# Reviewing a minibinder against mercuric reductase

The starting design was a 65-residue minibinder that set a helix and a strand against bacterial mercuric reductase, possibly represented here by a single domain. All structures were modeled, and every statement about binding is a prediction from those models, not a measurement.

Target sequence: MRCPHLQSSCSVINVNKLYYARRTALAIVFSDPNIAMVGRRFSAIPESEAVIGEADFERQGRALAAGTNRGTLRIYGDKESGLLLGAEMCAPEGEHLAHLLALAVHQRLSVRDLLGMPFYHPVIEEGLRTALRDLAKQLPGKAISDLATCEGFGNSALD

Starting binder: GEEEEAEAMALMMIILELMMKIAEAGPPDRADLAELERLIEEFFRRFPGHSGVRFWINYDDDDQQ

A model of the two together, with the target as the first chain:
Amino acid sequence: MRCPHLQSSCSVINVNKLYYARRTALAIVFSDPNIAMVGRRFSAIPESEAVIGEADFERQGRALAAGTNRGTLRIYGDKESGLLLGAEMCAPEGEHLAHLLALAVHQRLSVRDLLGMPFYHPVIEEGLRTALRDLAKQLPGKAISDLATCEGFGNSALD
Amino acid sequence: GEEEEAEAMALMMIILELMMKIAEAGPPDRADLAELERLIEEFFRRFPGHSGVRFWINYDDDDQQ
């Protein structure tokens, strides 16, 4: 029936065929480091529709002690709206980051929505926030910067 | 060594790309599932030092009701 090293899950479909709900695509290789993809693949997104944010986990000071912990994170956002479309990563504990981003894609959160989250774990904080900031600066409209966020210029002016 | 690790990583990435294609497609294509099984079998045959690696995807094999 199934490959012994492969697992699957079912989803719910509306039987009237007007529409159906699908779980956000998520694939994980439980290697060291984890490799994961969530949402839409880069190869499946037209270049004209998306921008890419990137981060390199190799610069995490705690991971450097092992000397073997290498990783990257790439996230894809809709060029016009900033909606999170997908991500691909190679990271320690990447399964948890991928699961978080799967929820974000499922709930149709934007990159800006995610930048409003508390970034607590050192690896996640540096990697995810870096990739989100890298993506956000490529979006139309208001510039996203630490100074504007910290000072509240954009937020307080728009409240 | 390093060369074998790079080859293992490359094949894992090929497998992951196919897993995502299957997960995005809704009902999985039988040919893609067969190819996925073949690639996973090849991975474990070529890289026995990675026997603990597990592959997981969410796909809708029962969503045709």

The binder's strand, Arg54 to Asn58, paired through backbone hydrogen bonds with target Phe30, Ile28 and Leu26. On its first helix, Met9, Met12, Leu16, Met19 and Met20 covered a hydrophobic patch including target Ala27, Val29, Ile35 and Met37, while Glu17 and Glu24 formed salt bridges with target Arg41. The binder's second helix, strand and following loop also touched the target's N-terminal segment.

Each step was compared with the current lead, initially this design.

## The strand near target Phe30

Step 1 combined R54G in the strand with D62F in the following loop and was disfavored by the calculation. Glycine kept the backbone hydrogen bond to target Phe30 but lost arginine's packing on the ring. Binder position 62 had no steady contact either way. The pose shifted, and binder Tyr59 left target Ser8. Lost packing was a plausible cause, though the substitutions were not separated.

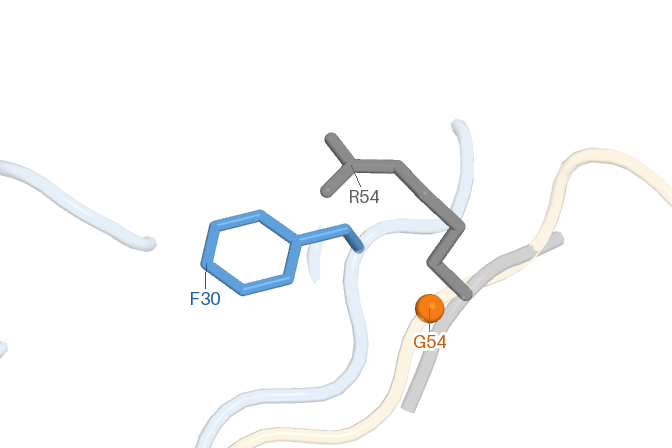
R54G beside target Phe30, with the old side chain in gray, the new in orange and target residues in blue. The close-ups each come from a single predicted structure, whose polar contacts are dashed; the text counts only contacts that most of the models share.

Step 2, R54F, was predicted to bind more weakly. Phenylalanine retained both interactions with target Phe30 and reached target Arg2, while a shifted pose brought binder Leu16 onto target Ile28. Extra contact did not translate into a gain.

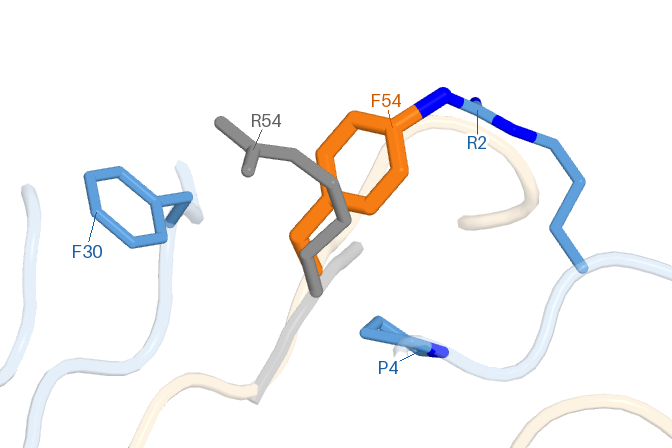
R54F with target Arg2, Pro4 and Phe30.

The calculation also disfavored R54L in step 3. Leucine preserved the packing and backbone bond at target Phe30, and binder Asp60 gained a salt bridge to target Arg22. These contacts did not explain the decline.

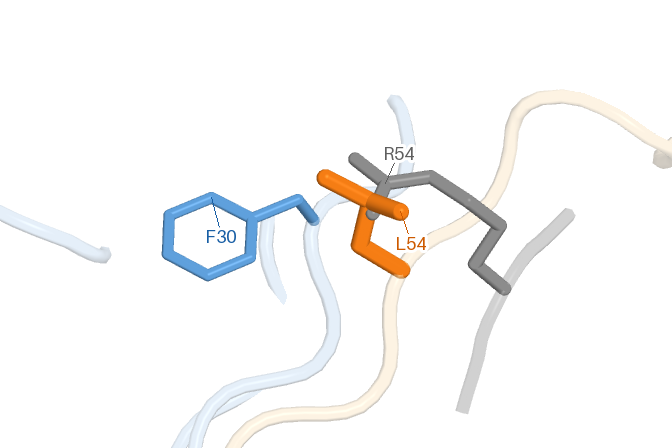
R54L next to target Phe30.

## Along the strand and its adjoining loops

Step 4 paired N58I with D60L and was predicted to weaken binding. Binder Asn58 had packed on target Leu26 and hydrogen-bonded to the backbone of target Thr24 and Leu26. Isoleucine, lacking a polar side chain, kept only the backbone pairing with Leu26. In the loop, Leu60 traded target Ser11 for Asn16 and Tyr20. The pose moved, and binder Trp56 lost its packing on target Leu26 and Ile28.

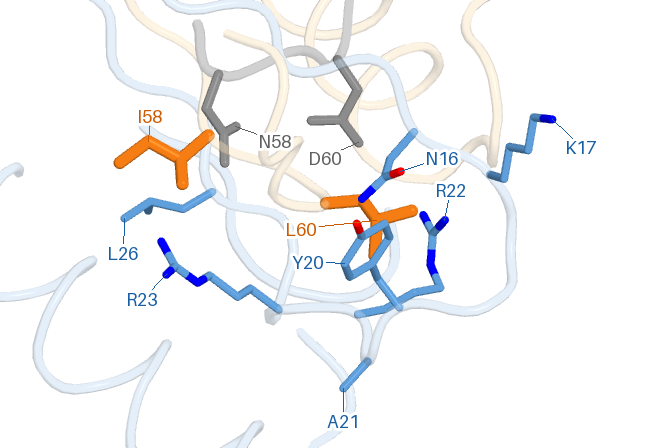
N58I and D60L among target Asn16, Tyr20, Arg22, Arg23 and Leu26.

N58L alone, in step 5, was disfavored by the calculation. Leucine gave up all of asparagine's hydrogen bonds and packed on target Ile13 and Arg23 in a shifted pose, with binder Tyr59 leaving target Ser8. This suggested that the small amide anchored the strand's end in a way hydrophobic packing could not replace.

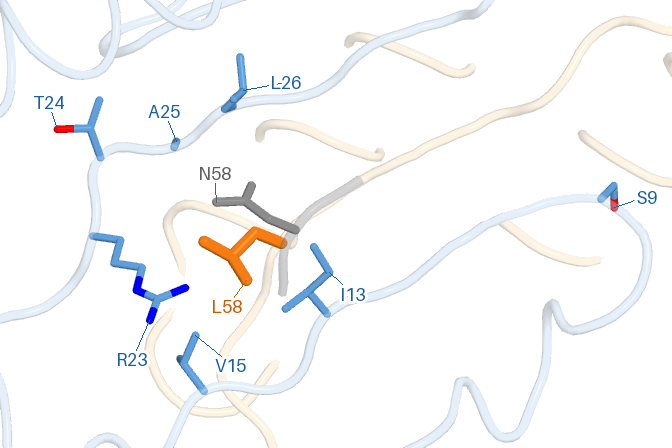
N58L with target Ile13, Arg23, Thr24 and Leu26.

Weaker binding was predicted for step 6, W56M, in the middle of the strand. Tryptophan had spread across target Gln7, Leu26, Ile28 and Phe30. Methionine kept the backbone bond to Ile28 but packed only on Phe30. As the pose shifted, binder Asn58 gained target Arg23 and binder Tyr59 lost target Ser8. The broad ring probably covered this surface better than a narrow, flexible chain.

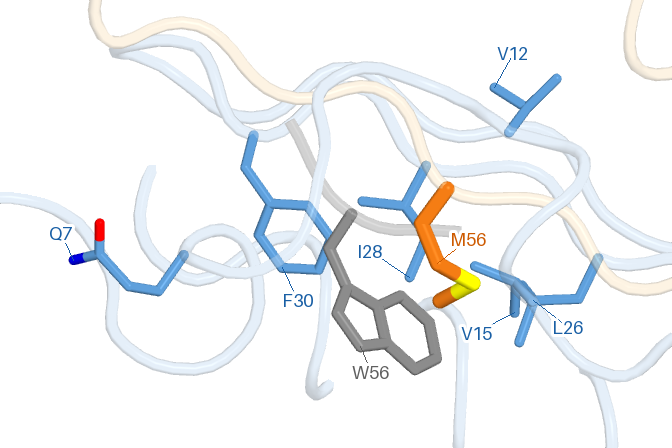
W56M against target Gln7, Leu26, Ile28 and Phe30.

Step 7, D61N with D63N, left predicted binding essentially unchanged, and the pair was not kept. These loop aspartates had only grazed target Cys10, Ser11 and Ile13, and the asparagines made no steady contact. The charges appeared to matter little.

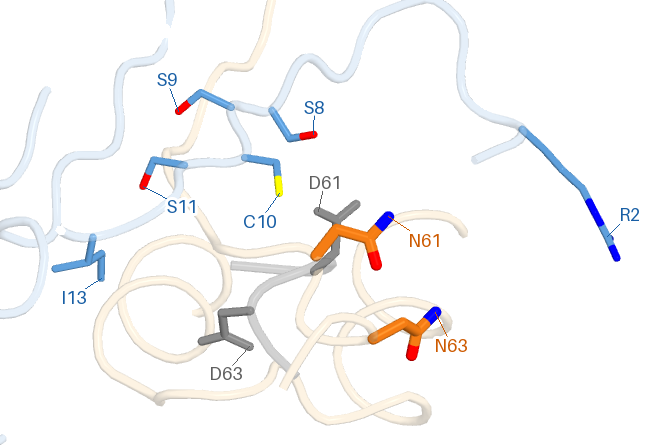
D61N and D63N near target Cys10, Ser11 and Ile13.

R54Q, in step 8, was predicted to bind more weakly. Glutamine kept the packing and backbone bond at target Phe30, so a polar replacement fared no better in direction than the hydrophobic ones. Arginine's length or charge may have mattered, although it showed no salt bridge to the target.

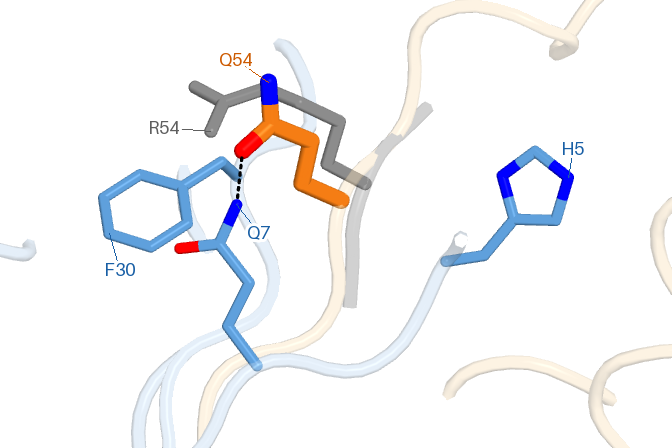
R54Q with target His5, Gln7 and Phe30.

Step 9 combined V53F and N58H and was strongly disfavored by the calculation. Binder Val53 had rested on target Ser31 just before the strand, while Asn58 bonded to the target backbone at its far end. No reliable pose emerged, so new contacts could not be read. Either larger ring might have disturbed the pairing.

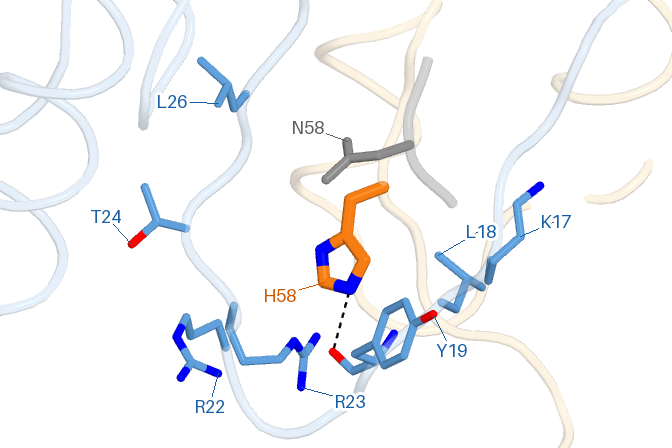
N58H with target Arg22, Arg23, Thr24 and Leu26.

## The helix face and the strand beside it

Step 10 placed L16E and E24Y on the first helix and was predicted to bind more weakly. Glu16 kept leucine's hydrophobic neighbors and added a hydrogen bond to the target Met37 backbone, but burying a charge there was probably costly. Tyr24 abandoned the salt bridge and other contacts with target Arg41 to pack on target Ala25 and Arg40. The pose shifted, and either substitution could have been responsible.

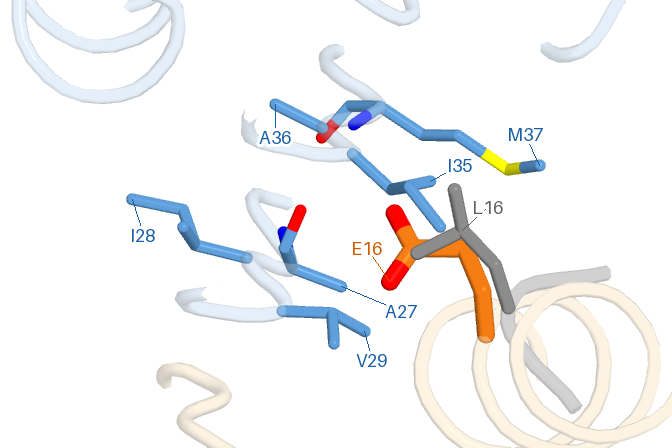
L16E among target Ala27, Val29, Ile35, Ala36 and Met37.

The calculation disfavored step 11, R54F with Y59Q. Phe54 again preserved the interactions with target Phe30, while loop residue Gln59 exchanged packing on target Ser8 for a hydrogen bond to the target Val12 backbone in a shifted pose. Since R54F had been disfavored alone, the glutamine's own effect remained unclear.

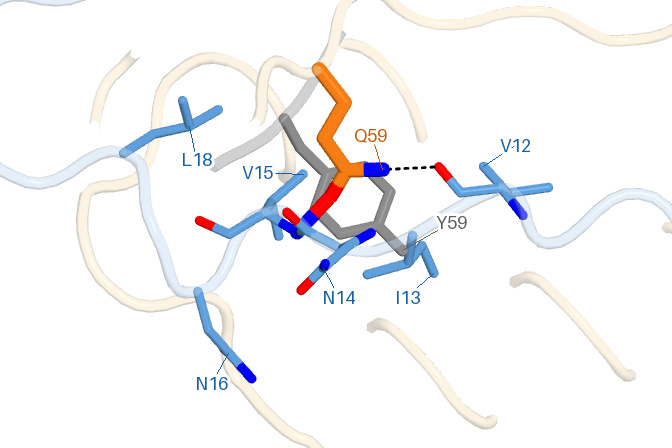
Y59Q near target Val12, Ile13 and Asn14, with the old binder laid onto the new pose.

Step 12, L16I, was predicted to bind more tightly and became the current lead. Isoleucine packed on the same target residues as leucine: Ala27, Val29, Ile35, Ala36 and Met37. Its branch, closer to the backbone, may have fitted the patch more snugly, though the contacts themselves did not show why.

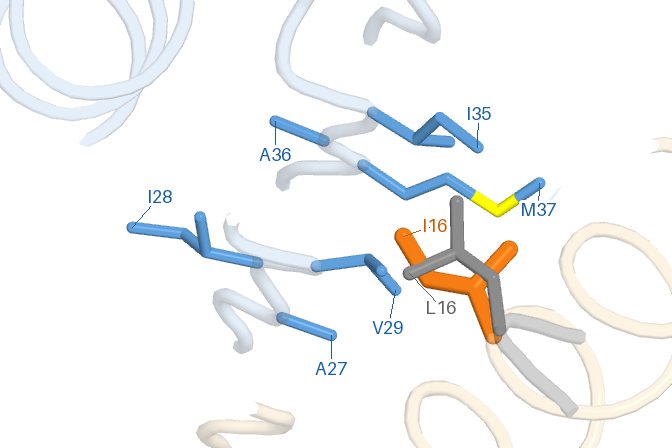
L16I over target Ala27, Ile28, Val29, Ile35 and Met37.

For step 13, M20H with G52R, the calculation predicted much weaker binding. Binder Met20 had lain across target Ala25, Leu26, Ala27, Met37, Val38 and Arg41, whereas loop residue Gly52 only brushed target Phe30. The variant could not be placed with confidence. A rigid, polar ring in methionine's largely hydrophobic site was a likely problem, but replacing the flexible glycine could also have contributed.

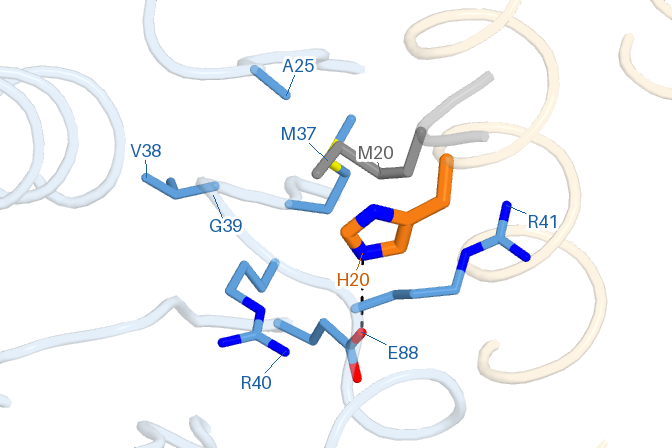
M20H with target Ala25, Met37, Val38 and Arg41.

Step 14, V53Y with R54Q, was heavily disfavored by the calculation. The new residues still met target Ser31 and Phe30, respectively, but the pose shifted. Binder Met12, Leu36 and Ile40 lost their packing on target Val29, Leu6 and Cys3, respectively. R54Q alone had been less damaging in the earlier lead, hinting that a ring at binder position 53 added to the cost.

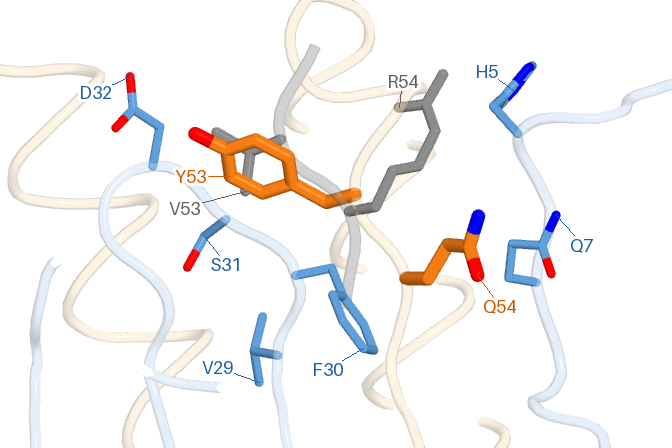
V53Y and R54Q beside target Val29, Phe30, Ser31 and Asp32.

## Around target Ile35 and Ala27

Step 15 introduced E5H and M13F on the first helix, was favored by the calculation, and became the current lead. Phe13 kept methionine's contact with target Ile35 and extended to Cys90. His5 lightly touched target Asp32, where glutamate had made no steady contact. Binder Ile57 lost a backbone bond to target Ser9. Wider hydrophobic coverage or removal of a negative charge near Asp32 could have helped, but neither substitution was tested alone.

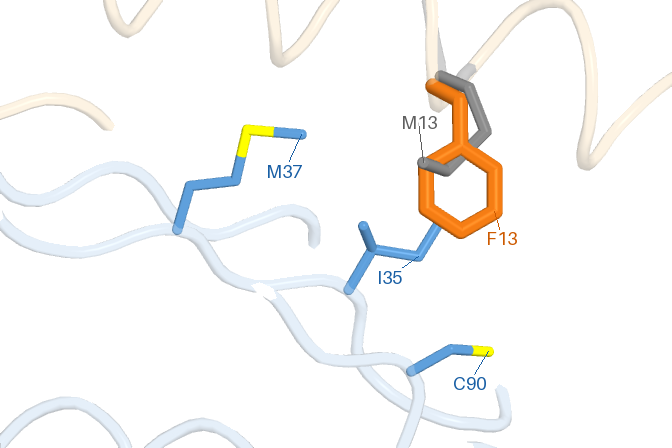
M13F with target Ile35, Met37 and Cys90.

M12L, in step 16, made no appreciable difference to predicted binding and was not carried forward. On the helix, leucine retained target Val29 and Ile35 but lost Ser31, suggesting that the hydrophobic contacts were the ones that counted.

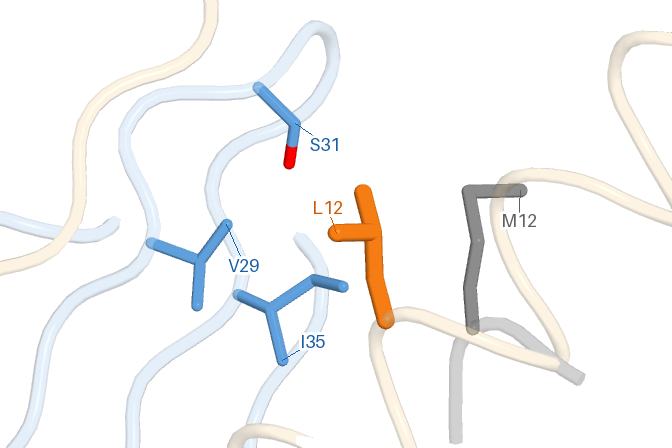
M12L near target Val29, Ser31 and Ile35.

Tighter binding was predicted for step 17, H50Y with I57F, which became the current lead. Loop position 50 had no steady target contact before or after, and strand residue Phe57 packed on target Ala27 as isoleucine had. The pose shifted. The ring may have filled more space over the small alanine, but the contacts neither explained the gain nor assigned it to one substitution.

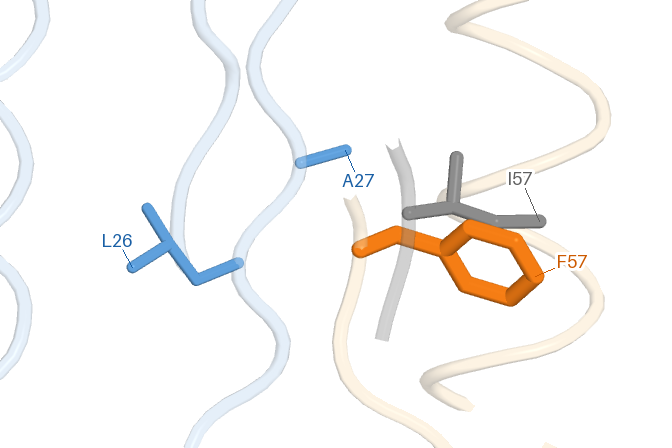
I57F beside target Leu26 and Ala27.

Step 18, I16A with E17R, came out about level in predicted binding, and the current lead stayed. Ala16 kept only target Met37 from isoleucine's broad footprint. Arg17 also packed on Met37, giving up the salt bridge to target Arg41 and the hydrogen bond to target Ser43. In the shifted pose, binder Met9 gained target Pro33 and binder Phe13 regained target Cys90, while binder Met12 and Glu24 lost contacts. This repacking may have offset the losses.

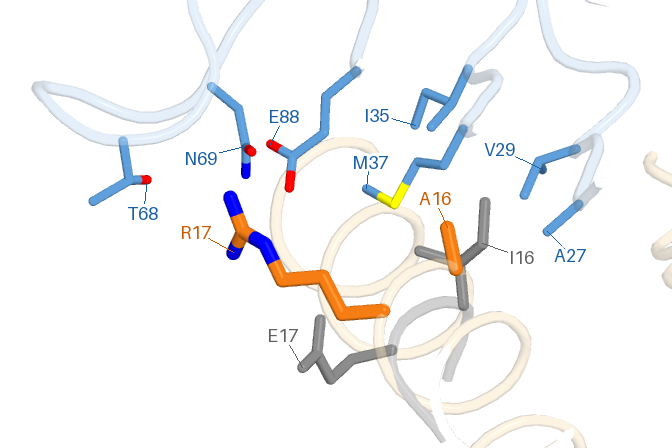
I16A and E17R with target Ala27, Val29, Ile35, Met37 and Glu88.

## What this target wants from a binder

The best design came from step 17 and carried E5H, M13F, L16I, H50Y and I57F. It was predicted to bind far more tightly than the start, with a confidently modeled interface that no longer included steady contacts to the target's N-terminal segment.

Final binder: GEEEHAEAMALMFIIIELMMKIAEAGPPDRADLAELERLIEEFFRRFPGYSGVRFWFNYDDDDQQ

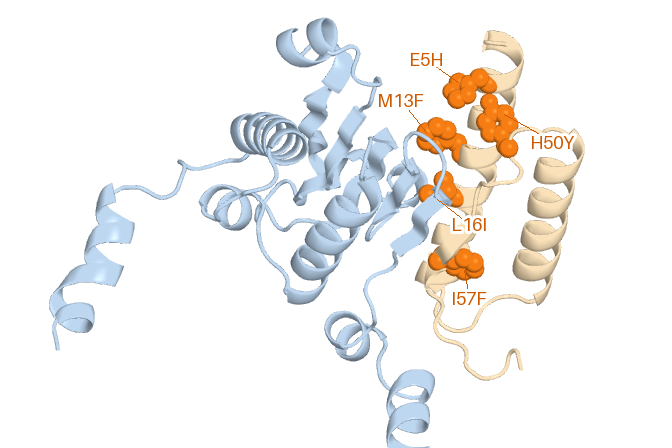
The whole final complex, with the target in pale blue, the binder in pale orange and side chains that differ from the start as orange spheres.

The predictions favored a strand paired with target Leu26 to Phe30. On the binder, that meant arginine at 54, tryptophan's broad ring at 56 and asparagine at 58 to hydrogen-bond with the target backbone. Phenylalanine at 57 was favored together with Tyr50.

On the helix, they favored hydrophobic cover over target Ala27, Val29, Ile35 and Met37: methionine or leucine at binder position 12, phenylalanine at 13 alongside His5, isoleucine over leucine at 16, and methionine retained at 20. Binder Glu17 and Glu24 complemented target Arg41, although the level result for I16A with E17R showed that neither Ile16 nor Glu17 was indispensable.

The calculations argued against replacing binder Arg54, Trp56 or Asn58 with any of the residues tried. Aromatics at 53, glutamate at 16, histidine at 20 and tyrosine at 24 also looked best avoided, with the caveat that each appeared only in a disfavored pair.